# Recognition of a GNAT acetyltransferase by a nanobody

The site on this GNAT family acetyltransferase from Peptoniphilus poses a problem of mixed chemistry. A short strand presents two glutamates between aliphatic residues, and the loops beside it add proline, tyrosine and more hydrocarbon. A binder must cover the nonpolar surface while compensating the polar groups for any water it displaces.

Target sequence: MEIIEVRDDSQKKELLDYLPNVKWGESQVLTKAIKNDEIDEKLGKDAKIFYAKEDGEVMGFFTLVNQDYIPLPQYDRFIAMIYVDPKYRNRGYSREFIKFAEEASGVDTIHLFTKIKGLYEKMGYTLIEELVGYIHGIDYLYEKKLR

Starting nanobody (VHH): EVQLVESGGGLVQPGGSLRLSCAASGRTIDDYILAWYRQAPGKGRELVAGINTKGGTLYADSVKGRFTISRDNAKNTLYLQMNSLRPEDTAVYYCAAEDGKYNVVRKNSPETYQYWGQGTLVTVSS

All structures and the effects of all mutations are inferred from computed predictions, not measured. Residues are numbered sequentially along each chain, not by an antibody scheme.

In the starting model, the binder's CDR3 runs along the target strand. Binder V105 and K107 pair backbone to backbone with target V132 and E130 respectively, and binder K107, N108 and S109 hydrogen-bond to target E129. In CDR2, L58 rests on target V132 and I138. This nanobody is the first working design.

1. The first design combines G56N in CDR2 with E98R, R106V and T112V in CDR3. Beforehand, G56 grazes target V132 and I135, R106 skims the surface around target P71 and E129, and E98 and T112 have no steady partner. The variant is predicted to bind far more strongly and becomes the working design. V106 now rests on target E129, R98 on P71, and V112 on P71 and L72, while N56 remains peripheral. Covering the nonpolar proline and leucine plausibly helps, although no single mutation can be credited.

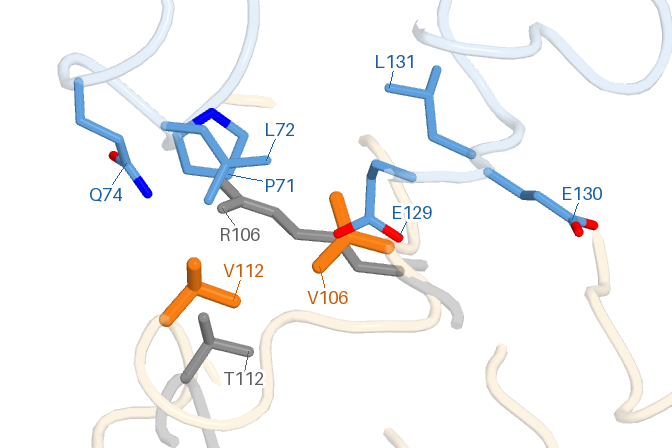
R106V and T112V are shown near target P71, L72 and E129, with old side chains gray, new ones orange and target residues blue. Only one of the repeated predictions is pictured each time, with dashes for its possible hydrogen bonds; the discussion ignores those that don't recur across predictions.

2. D99N alters a CDR3 residue with no steady target contact, and V106L lengthens the side chain lying on target E129. The predicted interface is far worse than that of the working design, which is retained. The model cannot place this variant reliably, so contacts do not reveal which mutation is responsible.

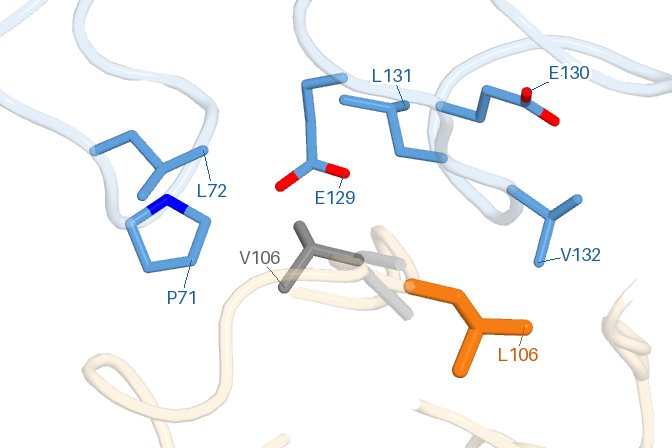
V106L is overlaid on the working design's pose, near target P71, L72, E129 and L131.

3. V106L is now paired with P110E, also in CDR3. The valine touches target E129, whereas the proline has no lasting partner. This variant is predicted to bind less well and is set aside. L106 reaches target L72 and L131 as well as E129, and E110 makes no steady contact. The wider contact does not explain the decline; losing proline's restraint on the loop, or adding a carboxylate near an acidic strand, might.

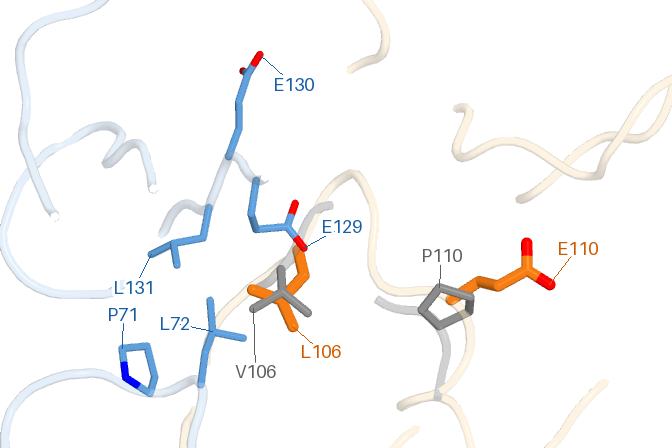
V106L and P110E are shown with target L72, E129, E130 and L131.

4. Y102F removes the hydroxyl from a CDR3 ring lying along target D68, Y69, I70 and P71. N108D puts a charge on a residue that hydrogen-bonds to the backbone of target I128 and, through its own backbone, to E129. Predicted binding is far weaker than for the working design, and neither mutation is kept. No dependable pose emerges. Aspartate lacks asparagine's side-chain donor and may be repelled by the target glutamates, but the missing hydroxyl could also matter.

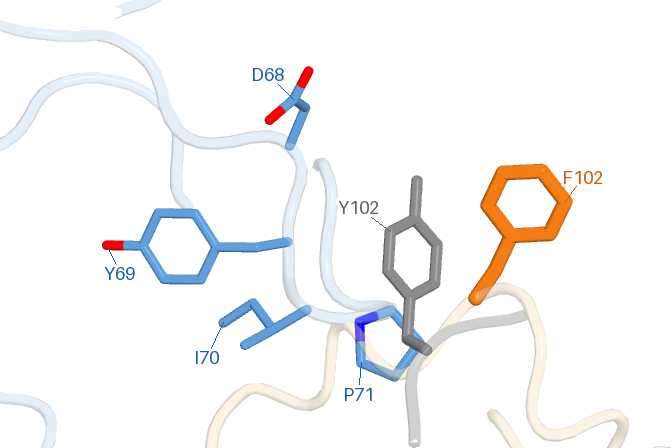
Y102F is superimposed on the working design's pose beside target D68, Y69, I70 and P71.

5. K54D reverses a CDR2 charge that has no steady partner in the working design, and V106L again replaces the valine on target E129. The computed interface is better, and this variant becomes the working design. L106 spans target P71, L72, E129 and L131, while binder V104 shifts from target P71 to L131. D54 makes no steady contact. Leucine seems suited to bridging loop and strand, yet it also appears in designs 2 and 3. The outcome therefore depends on the accompanying mutation, and the contacts do not explain what K54D contributes.

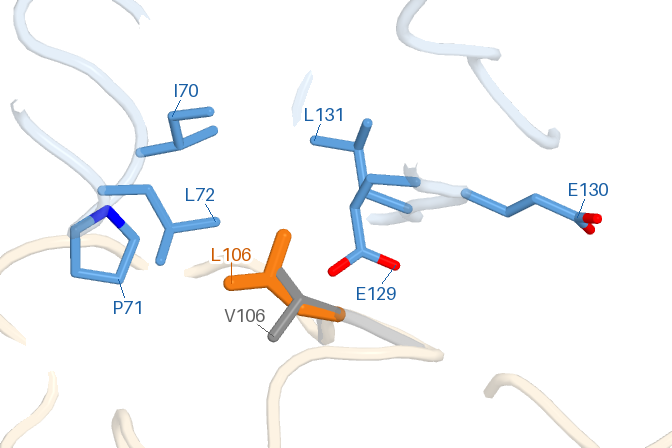
V106L is shown among target P71, L72, E129 and L131.

6. V105W and K107D alter the CDR3 residues that pair with the target backbone. V105 also leans on target V132, and K107 forms a salt bridge with target E130. The variant is predicted to bind far less well and is dropped. Its placement is uncertain, but aspartate would turn an attraction to that glutamate into a repulsion, and tryptophan may be too bulky for close backbone pairing.

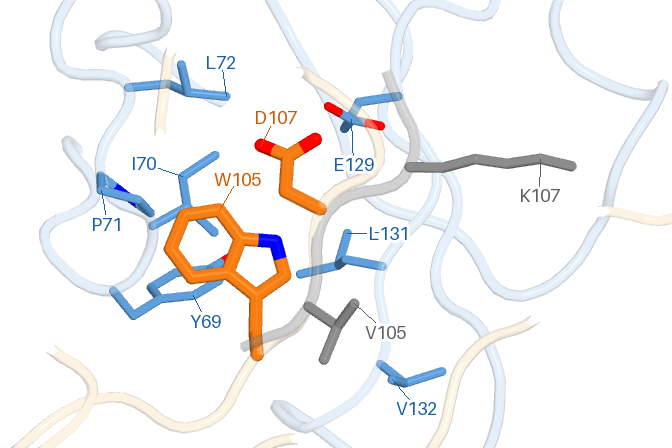
V105W and K107D are laid onto the working design's pose near target E129, L131 and V132.

7. D30S and Y32S, at CDR1 positions without steady contacts, accompany R98K and V112R. R98 only brushes target P71, while V112 covers P71 and L72. Binding is expected to be far weaker than that of the working design, which stands. R112 merely grazes target Q74, and the other new residues find no partner. Binder Y102 also loses its hydrogen bond and packing with target D68, and binder L58 leaves target I138. A long, charged side chain is probably a poor substitute for valine on the nonpolar patch.

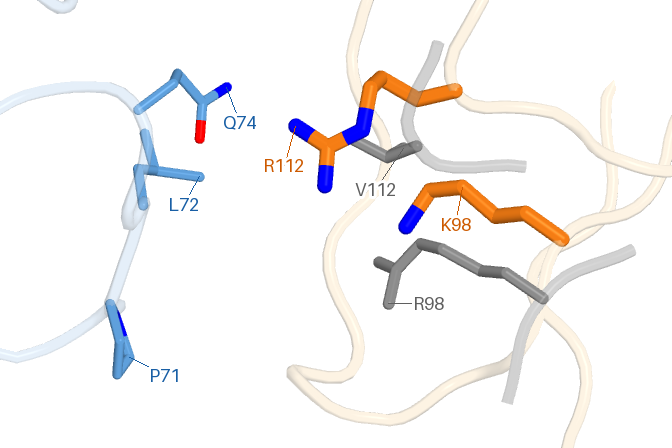
V112R and R98K are shown with target P71, L72 and Q74.

8. This design carries N52T and T57W in CDR2, with V104T and N108Y in CDR3. N52 and T57 lightly touch target G133 and V132 respectively, V104 sits against target L131, G133 and Y134, and the N108 backbone bonds to target E129. The modelled interface is far poorer than the working design's, so the mutations are discarded. Without a reliable pose, one can only suggest that threonine brings a hydroxyl into a largely nonpolar contact, or that the new aromatic rings crowd their neighbours.

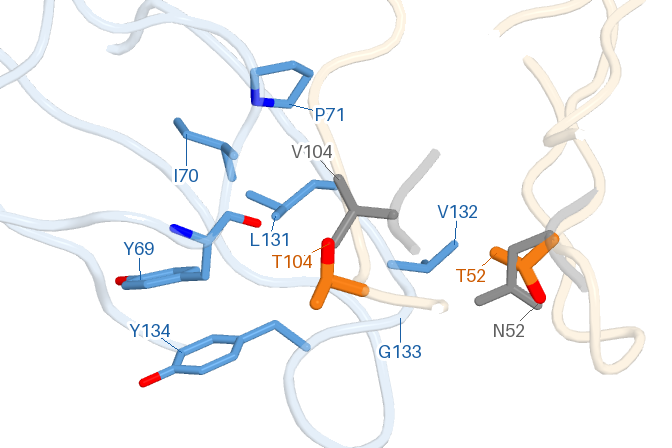
V104T and N52T are overlaid on the working design's pose beside target L131, V132, G133 and Y134.

9. N52E, Y102R, N103Y and L106Y come together. Both asparagines lie at the fringe near target G133, whereas Y102 lines the target loop from D68 to P71 and L106 bridges loop and strand. The variant is computed to bind far less well and is not adopted. It has no well-defined pose. Replacing the ring at 102 and forcing a larger one into 106 could disturb both contacts with target P71.

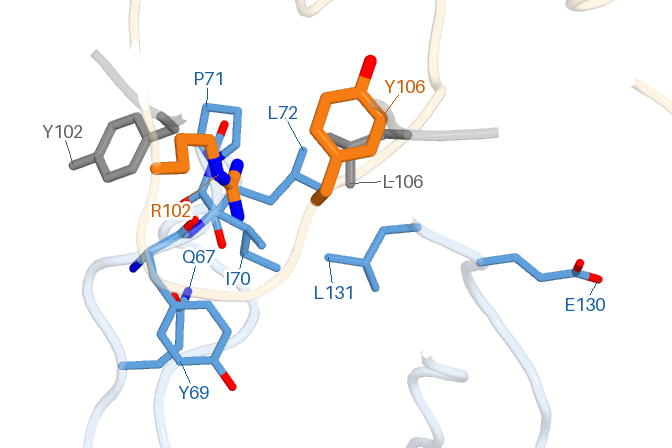
L106Y and Y102R are placed on the working design's pose near target Y69, P71, L72 and L131.

10. R98S, V104Y, L106P and V112I all fall in CDR3. R98 grazes target P71, V104 meets target L131, G133 and Y134, and both L106 and V112 touch target P71 and L72. Predicted binding is far weaker, leaving the working design unchanged. Y104 hydrogen-bonds to the backbone of target Y69 and rests on I70, P71 and G133, and binder N52 and N56 gain bonds to the target G133 backbone. However, P106 keeps only target E129, S98 and I112 have no steady contact, and binder Y102 loses target D68 and Y69. The added hydrogen bonds apparently fail to repay these losses.

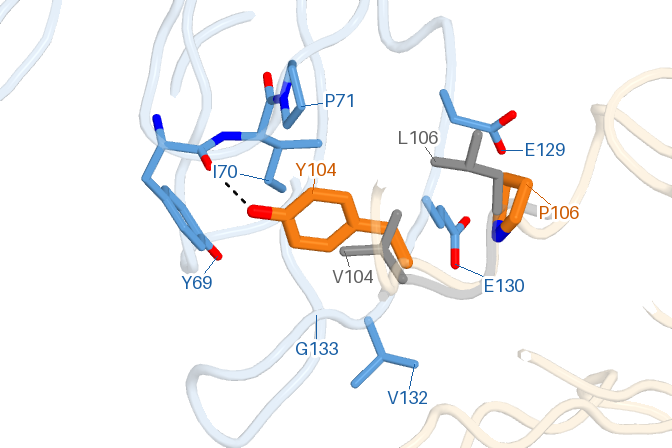
V104Y and L106P are shown with target Y69, I70, P71, E129 and G133.

11. L58F, N103R, L106V and S109R are combined. L58 covers target V132 and I138, N103 brushes target V132 and G133, L106 spans target P71, L72, E129 and L131, and S109 touches target L72 while hydrogen-bonding to E129. The predicted interface falls far below the working design's, and the variant is set aside. The model settles on no trustworthy pose. Arginines might seem to suit an acidic site, but one at 109 probably cannot reproduce serine's short-range bond.

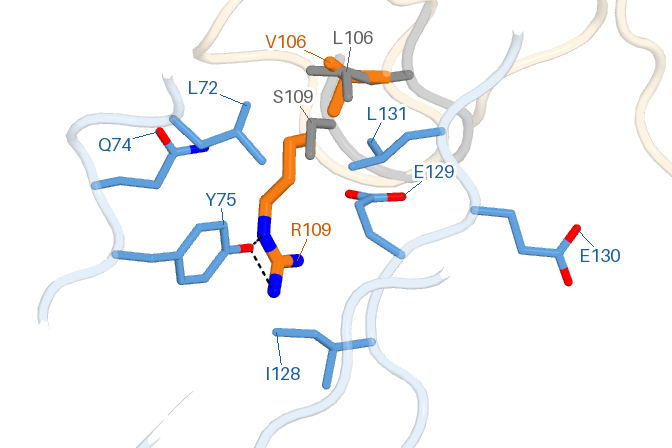
L106V and S109R are shown near target L72, Q74, E129 and L131.

12. The mutations here are N103G, L106R, K107L and V112P. N103 is marginal, L106 and V112 share target P71 and L72, and K107 pairs with target E130. This variant is expected to bind far less well and is not carried forward. Although its pose is unresolved, leucine cannot form the salt bridge, arginine brings charge to a nonpolar patch, and glycine and proline may reshape the loop.

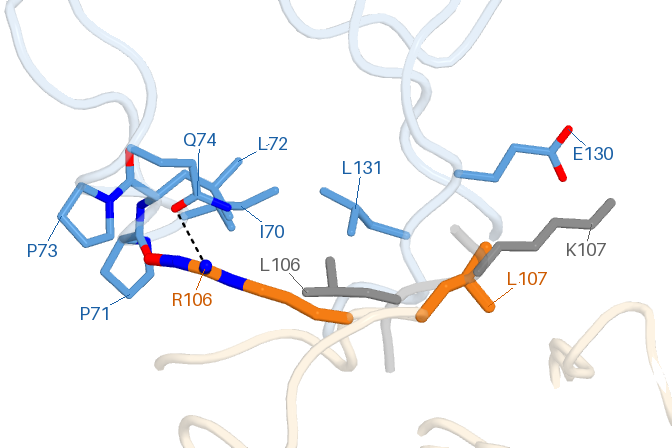
L106R and K107L are shown with target P71, L72, E130 and L131.

13. L58V, V104I and V105I exchange one aliphatic residue for another, alongside R98N. L58 and V105 both touch target V132, V104 meets target L131, G133 and Y134, and R98 skims target P71. Modelled binding is far weaker than that of the working design, which remains. No reliable structure is available to explain this. Side-chain shape may matter as much as hydrophobicity here, though an effect of R98N cannot be excluded.

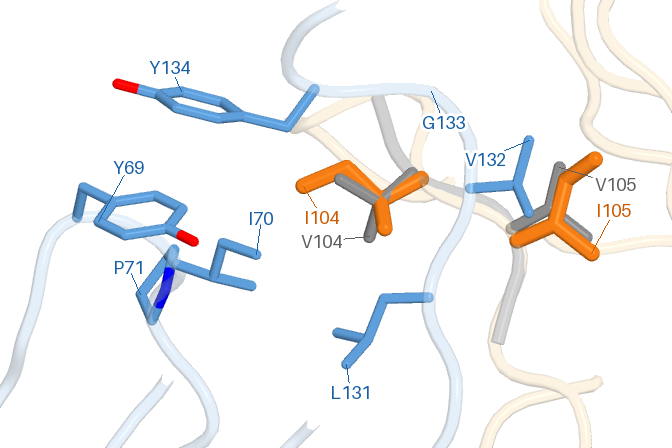
V104I and V105I are shown beside target L131, V132, G133 and Y134.

14. Y102F is paired with S109T. The tyrosine hydrogen-bonds to target D68 and lies along the loop through P71; the serine bonds to target E129 and touches L72. The computed interface is far worse than the working design's, and both mutations are dropped. F102 retains only target P71. T109 keeps the bonds to target E129 but leaves L72, while binder L106 loses target P71 and binder V112 loses both P71 and L72. The missing hydroxyl, the added methyl or both may unseat CDR3 from the target loop.

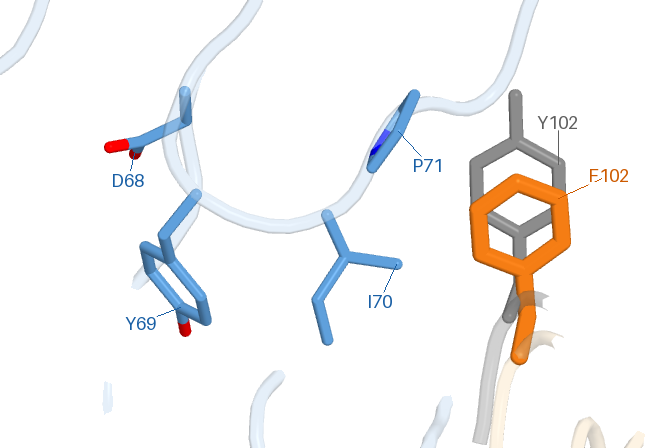
Y102F is shown against target D68, Y69, I70 and P71.

15. Y102A, V105L, L106I and N108I run along CDR3. Y102 covers target D68 through P71, L106 lies between target loop and strand, and the V105 and N108 backbones bond to target V132 and E129 respectively. The variant is predicted to bind far less well and is discarded. It cannot be positioned with confidence. Alanine gives up the aromatic surface, a plausible cost, but the other three mutations may contribute.

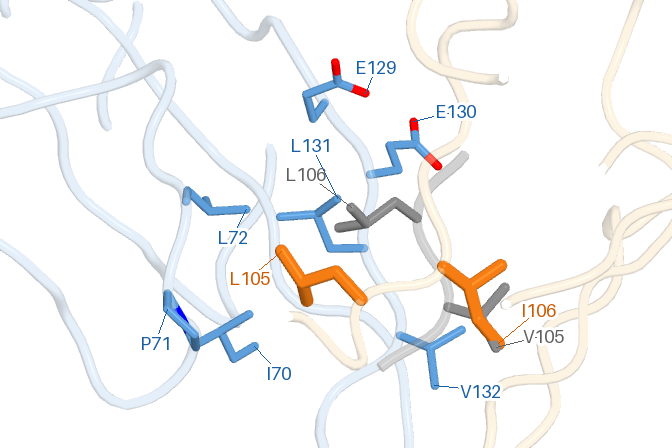
L106I and V105L are shown near target P71, L72, L131 and V132.

16. L58V shortens the side chain on target V132 and I138, and N108H alters a residue whose backbone bonds to target E129. Binding is predicted to be far weaker, so the working design is kept. H108 preserves that bond and adds packing against the glutamate, but V58 no longer reaches target I138. Binder Y102 also loses its bond to target D68, and binder V104 and V105 lose packing on target G133 and V132 respectively. Either mutation may shift the binder enough to loosen these other contacts.

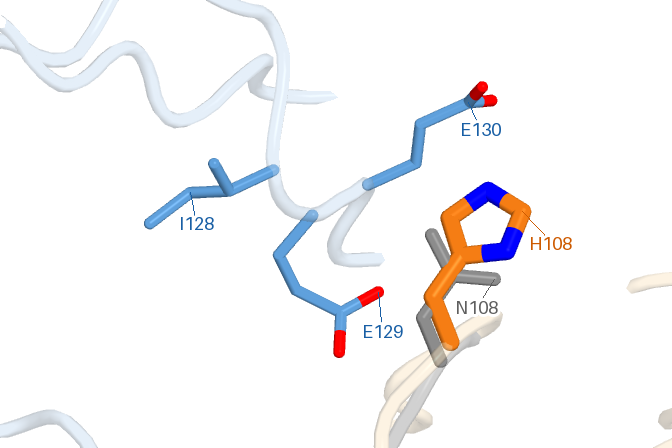
N108H is shown beside target I128, E129 and E130.

17. R98L, V104D, S109Y and V112M are introduced together. R98 brushes target P71, V104 rests on target L131, G133 and Y134, S109 bonds to target E129, and V112 covers target P71 and L72. The predicted interface is far poorer than that of the working design, which stays in place. No credible pose results. Burying a carboxylate at 104 and fitting tyrosine into serine's space are both likely to be costly.

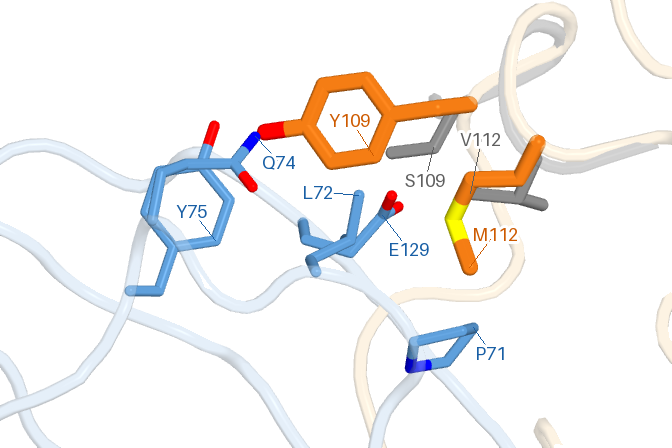
S109Y and V112M are overlaid on the working design's pose near target P71, L72, Q74 and E129.

The best design overall is design 5, which carries K54D, G56N, E98R, R106L and T112V relative to the start. Its interface is modelled with confidence, and it is predicted to bind far better than the starting nanobody.

Final sequence: EVQLVESGGGLVQPGGSLRLSCAASGRTIDDYILAWYRQAPGKGRELVAGINTDGNTLYADSVKGRFTISRDNAKNTLYLQMNSLRPEDTAVYYCAARDGKYNVVLKNSPEVYQYWGQGTLVTVSS

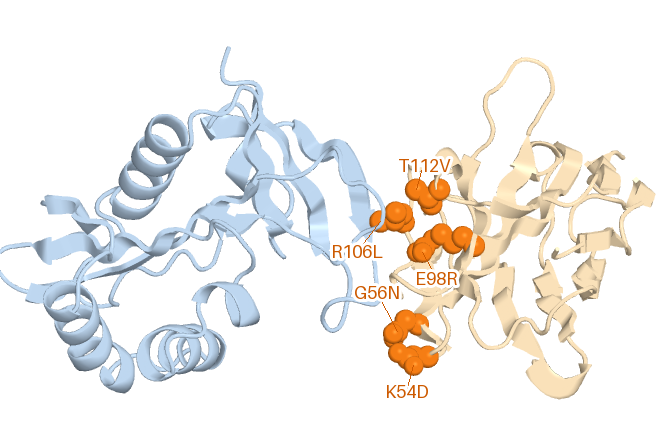
The final complex is shown with the target pale blue, the binder pale orange and the side chains that differ from the start as orange spheres.

The predictions favor a CDR3 that pairs with the target backbone while covering the neighbouring loop. Along the strand, they favor binder V105 against target V132, a positive K107 opposite target E130, and the small polar N108 and S109 at target E129. Over the loop, they favor tyrosine at binder position 102, with its ring on target Y69 through P71 and a hydrogen bond to D68, and aliphatic side chains at 106 and 112, here leucine and valine, on target P71 and L72. Binder V104 on target L131 and Y134, and binder L58 on target V132 and I138, complete the nonpolar cover.

The predictions disfavor designs that put charge on these nonpolar positions, acids near the target glutamates, or bulky side chains in the paired segment. Even conservative exchanges can accompany large predicted losses, and an added contact does not ensure a gain. Because every design changes several residues, these preferences describe combinations more securely than they describe any single mutation.